The site on this gammaproteobacterial toxin asks a binder to handle two kinds of chemistry side by side. A helix and the segments that follow it expose greasy leucine, methionine and phenylalanine side chains, along with small polar groups and negatively charged glutamates. Covering the greasy parts is generally favorable, but polar groups pay a price for giving up their water.

The target sequence is: MYELSEAAAKDIEQILQRSIVDFGLAQTEIYFHSLKTCLELLGENPGMGGGADDIRQGYRRFAHESHVIFYRASEQGILVVRILHKRMDANKHIEK

The binder is a nanobody, which starts as: EVQLVESGGGLVQAGGSLRLSCVASGITLENSRIAWYRQPPGNERDWVATILGDLIFYADSVKGRFTVSRDNAKNTLYLQMNSLEPEDTATYYCWDRNSKIWGQGTLVTVSS

The predicted pose of the binder on its target:
Amino acid sequence: MYELSEAAAKDIEQILQRSIVDFGLAQTEIYFHSLKTCLELLGENPGMGGGADDIRQGYRRFAHESHVIFYRASEQGILVVRILHKRMDANKHIEK
Amino acid sequence: EVQLVESGGGLVQAGGSLRLSCVASGITLENSRIAWYRQPPGNERDWVATILGDLIFYADSVKGRFTVSRDNAKNTLYLQMNSLEPEDTATYYCWDRNSKIWGQGTLVTVSS
């Protein structure tokens, strides 16, 4: 299973709000379903992403569409740390 | 009542290709979340790919080399494996998330 940090939850909220403005509700529902499925898969298979120790030790990353999901393993699956647009500098947006 | 039967495994040289099949009965693959997993000798099962409707997800280790497709008329899932490497050696399984049923697996051996 997956858990969201407060920051990741806010990231999702902002992604969805922007998507509604840019693409409308129907396309946003499709993207949200895809994003939720991706997060569920990461929780079920924490090793499926690549390493992100260059950002923070113990972190992993997985690209989904225009975003990168940053997460770490936990006892019950994963903790999603951030979900950032591919063009963002992860070092500037991820806390130590 | 759900059955999944993998086939198409075998011995192949590094750089080669294989296509695996997973034939399903008791479920309709078009409406199911189905995954490919693999278990390397002496190791745990690793997720390879998942298909749900038009959504397809791949592990980073196989992106660009492996392709999942589905033939709805034959209720069959395929895994096209290209640019095979010795680390791809494993027994490959398909798995249905809803029923939790695994196939029996098909062995892929990639020699260097």

The structures and outcomes that follow come from computation, so they are plausible predictions that no experiment has checked. Residues are numbered sequentially along each chain, not by an antibody scheme.

In the starting model, the binder's CDR2 lies against the helix: Thr50 meets target Leu41, Leu55 meets target Ser34, and Phe57 rests among target Thr37, Cys38, Leu41 and His64. From the framework, Tyr37 hydrogen-bonds to target Asn45, Trp47 covers target Asn45 and Met48, and Asp60 touches target Phe62. Arg33 in CDR1 forms salt bridges with target Glu40 and Glu44, and Arg97 in CDR3 also pairs with Glu44. Every edit is to the binder, and each variant is built from and compared with the baseline, the best design so far.

## Variant 1: positions 58, 97 and 98

Editing Tyr58 to Thr, Arg97 to Lys and Asn98 to Gln gives a variant that scores above the starting design. In CDR2, position 58 only grazes target Phe62 with either side chain. In CDR3, lysine keeps the salt bridge to target Glu44, and position 98 has no lasting partner before or after. These contacts do not explain the gain, and no single edit can take the credit. All three enter the baseline.

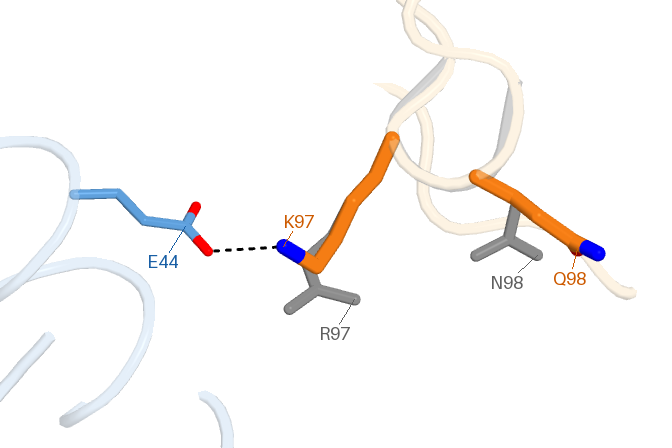
Arg97 to Lys and Asn98 to Gln, with old side chains in gray, new ones in orange and target Glu44 in blue. These views use one predicted model apiece and draw its polar contacts as dashes; a bond that most other predictions lack is treated as absent in the text.

## Variant 2: position 100

Lys100 to Gln, in CDR3, is predicted to be neutral. Neither side chain stays in contact with the target, which probably explains why removing this charge matters so little. The baseline keeps Lys100.

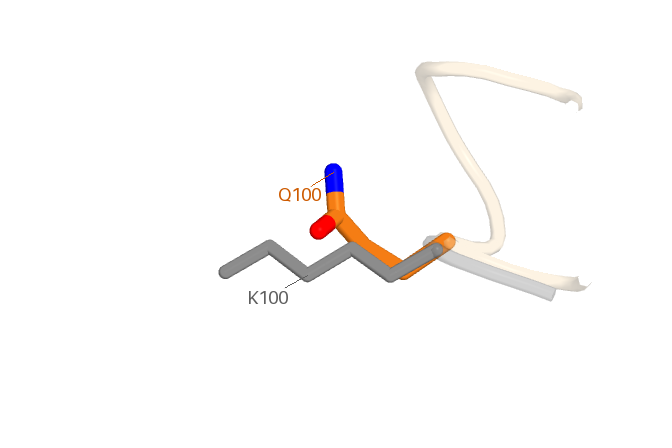
Lys100 to Gln, with no target residue near enough to draw.

## Variant 3: position 57

With Phe57 to Met, the nanobody is predicted to bind far worse. The phenylalanine ring sits against target Thr37, Cys38, Leu41 and His64, whereas the methionine variant cannot be placed reliably on the target. Methionine is hydrophobic too, so the ring's flat, rigid shape may matter as well as its greasiness. Phe57 stays.

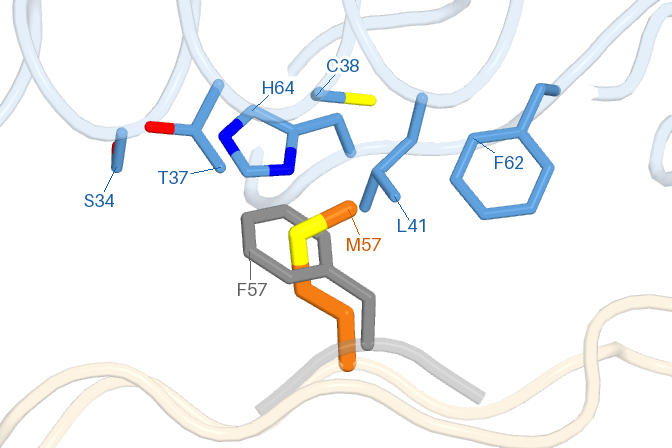
Phe57 to Met, among target Thr37, Cys38, Leu41 and His64.

## Variant 4: position 97

Lys97 to Ser scores far below the baseline. Lysine reaches target Glu44 to form a salt bridge, something a short, uncharged serine cannot do, and the model no longer settles on a binding arrangement. Since both arginine and lysine make this pairing, a long, positive side chain seems to be the requirement. Lys97 is kept.

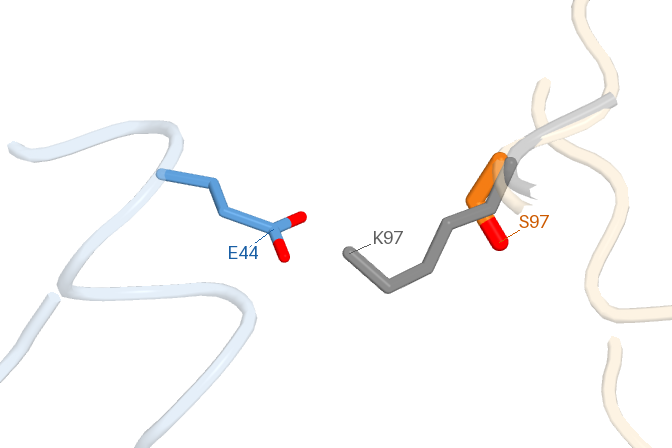
Lys97 to Ser near target Glu44, with the variant overlaid on the baseline's pose.

## Variant 5: positions 52, 55 and 97

The combination of Leu52 to Ile, Leu55 to Phe and Lys97 to Arg is predicted to be strongly deleterious. In the baseline, Leu52 brushes target His33 and Thr37, Leu55 lies on target Ser34, and Lys97 pairs with target Glu44. The variant yields no trustworthy complex to compare. Arginine made that same salt bridge in the starting design, so suspicion falls on the reshaped CDR2 side chains, though neither is tested alone. None of the edits is kept.

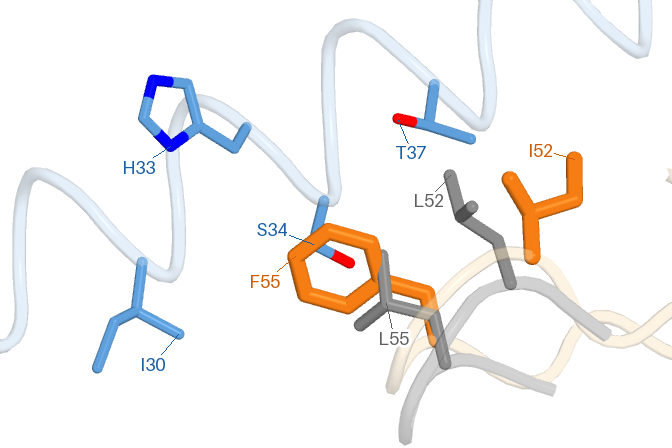
Leu55 to Phe and Leu52 to Ile, beside target Ile30, His33, Ser34 and Thr37.

## Variant 6: position 57

Changing Phe57 to Asn is expected to give a much weaker binder. A small polar amide replaces the ring that covers target Thr37, Cys38, Leu41 and His64, and the nanobody's placement becomes uncertain. Asparagine probably offers too little nonpolar surface for this patch, and the edit is dropped.

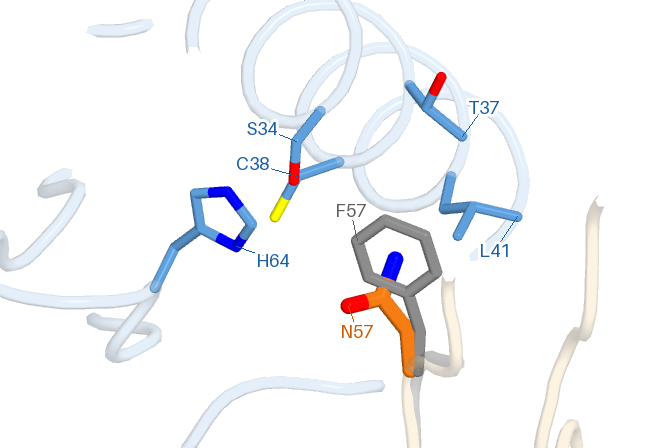
Phe57 to Asn, overlaid on the baseline's pose, with target Ser34, Thr37, Cys38, Leu41 and His64.

## Variant 7: position 50

Predicted affinity is far lower after Thr50 to Leu. Threonine sits against target Leu41, and a greasier side chain might seem a natural match, yet no convincing complex emerges. One possible reading is that the space is too tight for the longer leucine. The baseline is unchanged.

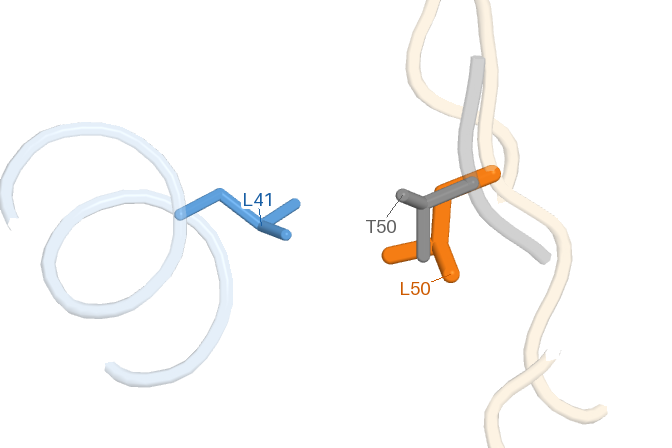
Thr50 to Leu next to target Leu41, with the variant overlaid on the baseline's pose.

## Variant 8: position 50

Thr50 to Gly is predicted to be beneficial. With no side chain, this position gives up its own contact with target Leu41, but its neighbors gain: binder Trp47 now reaches Leu41, Leu55 reaches target Thr37, and Ala59 meets target Met48. Meanwhile, binder Arg33 loses its salt bridge to target Glu44, and binder Asp60 leaves target Phe62.

Removing bulk may let the surrounding surface settle more snugly against the helix, which would also fit the result with leucine. Gly50 joins the baseline.

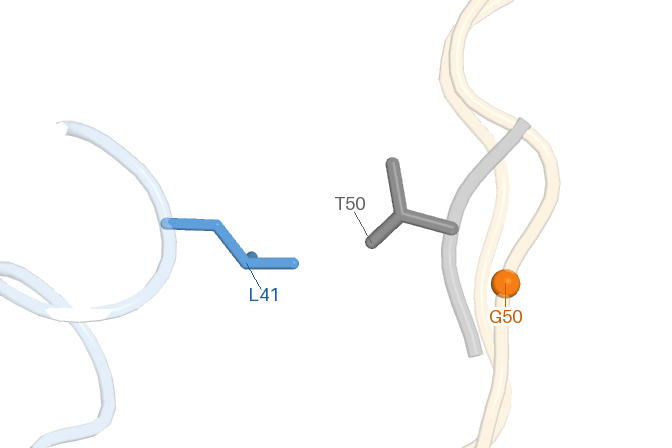
Thr50 to Gly, next to target Leu41.

## Variant 9: position 52

The variant carrying Leu52 to Tyr is expected to be a stronger binder. In the current baseline leucine rests on target Leu41, and tyrosine extends that coverage to target Thr37. Elsewhere, binder Arg33 gains a salt bridge with target Glu40, while Phe57 loses touch with target His64. Thr37 and Leu41 lie one helical turn apart, and a broad ring plausibly spans them better than leucine can. Tyr52 is carried forward.

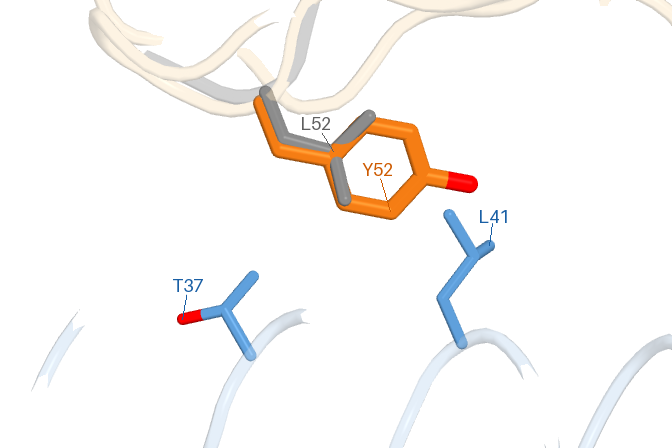
Leu52 to Tyr, against target Thr37 and Leu41.

## Variant 10: position 57

Phe57 to Trp scores far below the baseline. The larger ring retains target Thr37, Cys38 and Leu41 and adds Phe62, and binder Arg33 regains target Glu44. However, binder Tyr52 comes away from Thr37 and Leu41, and binder Leu55 from Thr37. Tryptophan appears to make room for itself at its neighbors' expense, a reminder to look beyond the edited residue. The baseline retains Phe57.

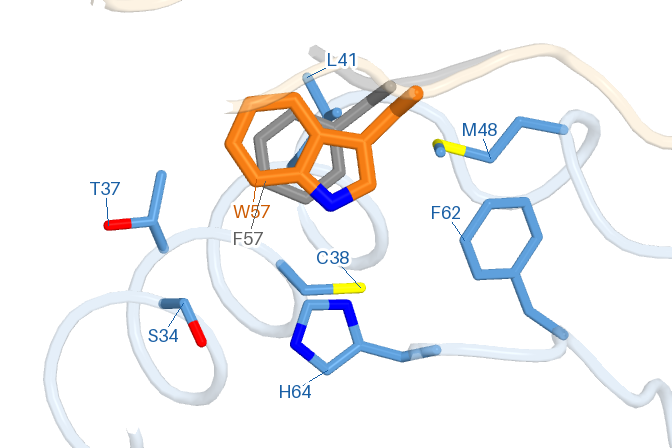
Phe57 to Trp, with target residues including Thr37, Cys38, Leu41 and Phe62.

## Variant 11: position 52

After Tyr52 to Asn, predicted affinity is lower. Asparagine still touches target Thr37 but no longer reaches Leu41. This supports the idea that tyrosine helps by covering the leucine's nonpolar surface, and Tyr52 remains.

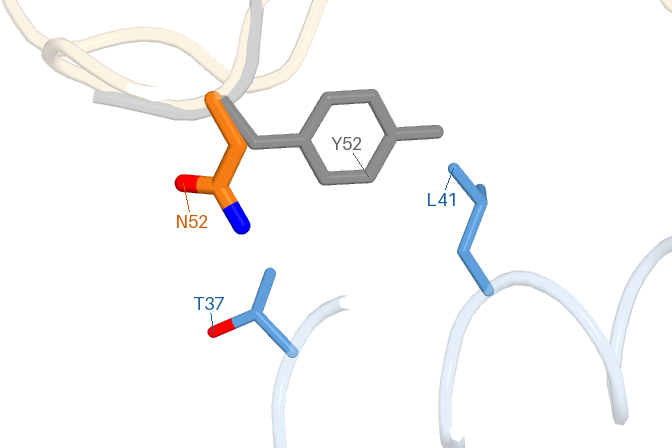
Tyr52 to Asn, beside target Thr37 and Leu41.

## Variant 12: positions 52, 58 and 59

A variant with Tyr52 to Lys, Thr58 to Leu and Ala59 to Trp is predicted to bind much worse. Where tyrosine covers target Thr37 and Leu41, lysine only skims His33 and Thr37. Position 58 remains at the fringe of target Phe62. Trp59 keeps alanine's contact with target Met48 and adds a hydrogen bond to the backbone of target Gly47.

Farther off, binder Arg33 switches from target Glu40 to Glu44, binder Lys63 meets target Phe62, and binder Trp47 loses target Leu41. Reduced coverage of Leu41 may outweigh the new contacts, but the edits cannot be judged separately. All are discarded.

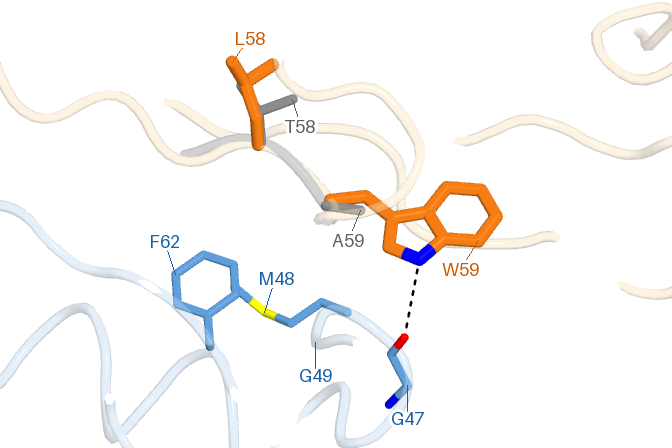
Ala59 to Trp and Thr58 to Leu, with target Gly47, Met48, Gly49 and Phe62.

## Variant 13: positions 52, 55 and 59

Together, Tyr52 to Trp, Leu55 to Phe and Ala59 to Val are predicted to be highly deleterious. Trp52 still covers target Thr37 and Leu41, and Val59 still meets target Met48, while Phe55 keeps target Ser34 but trades Thr37 for His33. Binder Arg33 loses its salt bridge to target Glu40, and binder Asp60 parts from the target's Gly50. Each edit adds bulk, which may collectively disturb the fit. The baseline stands.

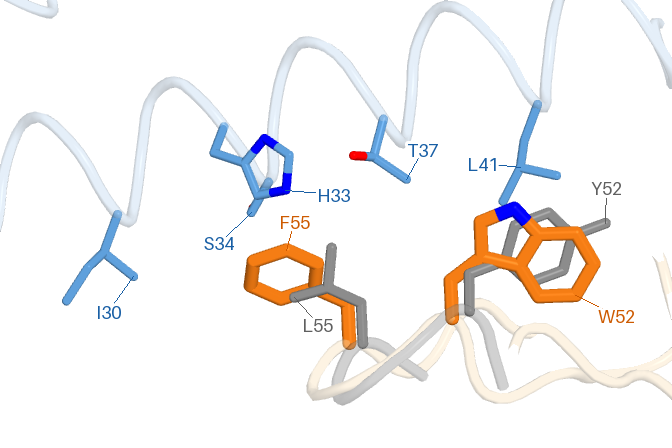
Leu55 to Phe and Tyr52 to Trp, along target Ile30, His33, Ser34, Thr37 and Leu41.

## Variant 14: position 52

Tyr52 to Arg is expected to make a far weaker binder. Arginine preserves the contacts with target Thr37 and Leu41 and adds a salt bridge to target Glu44, which binder Lys97 now also presses against. Binder Arg33, though, loses its pairing with target Glu40. The contacts alone do not explain so large a drop, although crowding another positive charge near Arg33 and Lys97 could contribute. Tyrosine stays.

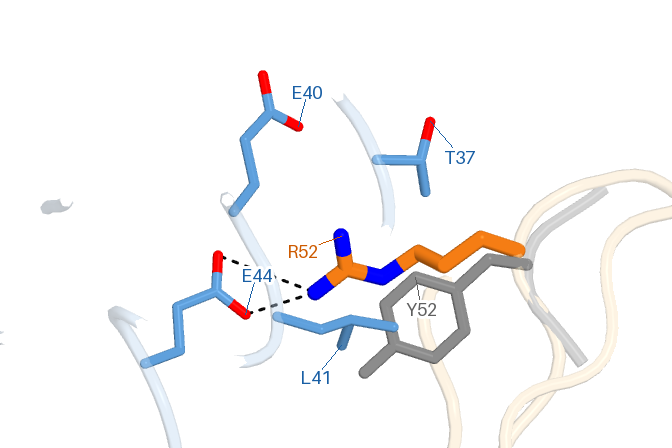
Tyr52 to Arg, with target Thr37, Glu40, Leu41 and Glu44.

## Variant 15: positions 55, 57 and 58

Combining Leu55 to Ile, Phe57 to Tyr and Thr58 to Glu gives a design that scores below the baseline. Ile55 holds target Ser34 but loses Thr37. Tyr57 keeps the ring's contacts with target Thr37, Cys38 and Leu41 and hydrogen-bonds to the Ser34 backbone. Glu58 grazes target Met48 as well as Phe62, and binder Tyr37 gains packing against target Asn45.

The new hydrogen bond may not repay the lost packing or the cost of placing polar groups near greasy ones, but no edit is isolated. None is adopted.

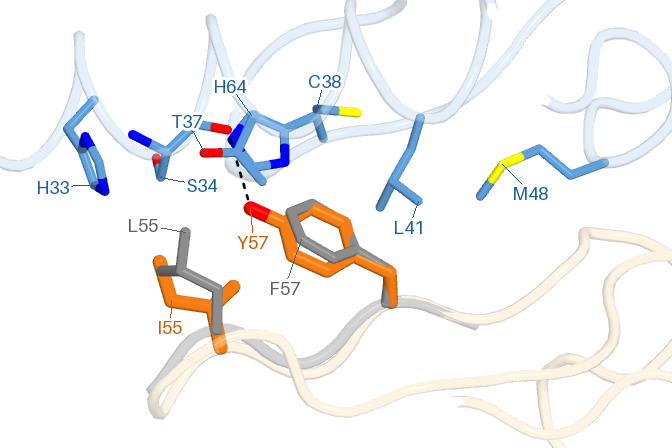
Phe57 to Tyr and Leu55 to Ile, with target residues including Ser34, Thr37, Cys38 and Leu41.

## Variant 16: positions 52, 57 and 58

With Tyr52 to Leu, Phe57 to Gly and Thr58 to Leu, predicted affinity is much lower. The edits remove both rings that lie over target Thr37 and Leu41 and alter a marginal contact with target Phe62, leaving no dependable model of the complex. Earlier single edits make the loss of Phe57 the likeliest cause, with the return to Leu52 probably adding to it. The baseline is retained.

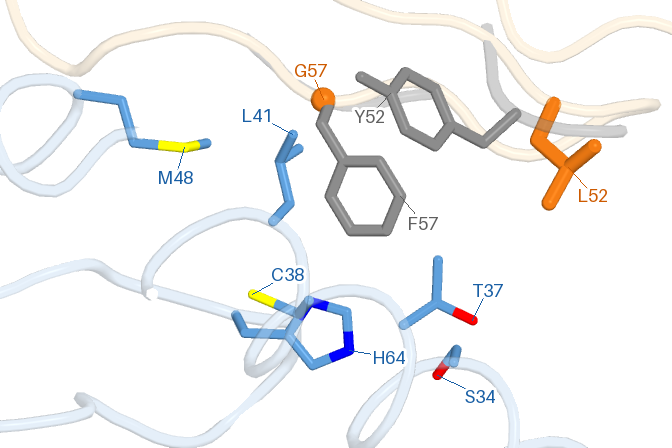
Phe57 to Gly and Tyr52 to Leu, overlaid on the baseline's pose, with target residues including Thr37, Cys38 and Leu41.

## What this target wants

The best design overall is variant 9, which scores far above the start and has a confidently modelled interface. It carries Thr50 to Gly, Leu52 to Tyr, Tyr58 to Thr, Arg97 to Lys and Asn98 to Gln.

Its sequence is: EVQLVESGGGLVQAGGSLRLSCVASGITLENSRIAWYRQPPGNERDWVAGIYGDLIFTADSVKGRFTVSRDNAKNTLYLQMNSLEPEDTATYYCWDKQSKIWGQGTLVTVSS

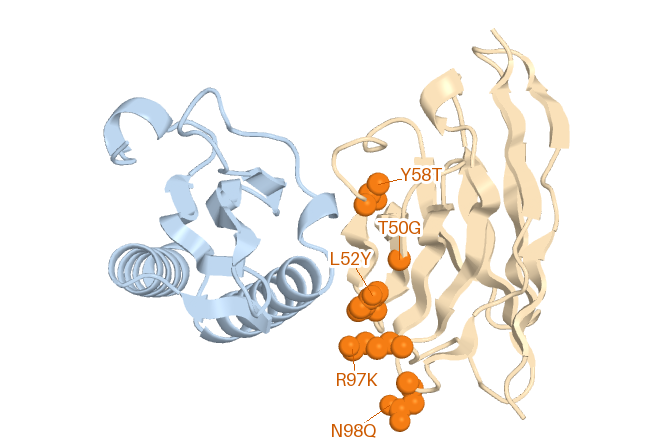
The final complex, with the target in pale blue, the binder in pale orange and side chains that differ from the start as orange spheres.

The predictions favor a closely fitted aromatic cover over target Thr37, Cys38 and Leu41. On the binder, that means phenylalanine at 57 and tyrosine at 52, with Leu55 alongside and glycine at 50, which seems to let Trp47 join in. Beyond this core, binder Trp47 and Ala59 cover target Met48, and binder Tyr37 hydrogen-bonds to target Asn45. Binder Asp60 makes a backbone hydrogen bond with Met48 and lies against the target's Gly49 and Gly50.

At the acidic edge, the favored design pairs binder Arg33 with target Glu40 and a long, positive side chain at 97 with target Glu44. Binder positions 58, 98 and 100 have little or no direct contact. The predictions argue against a bulky residue at 50, a short neutral one at 97, a small polar or positively charged one at 52, and either removing or enlarging the ring at 57. They also suggest caution with any new contact that comes at the cost of the packing around target Thr37 and Leu41.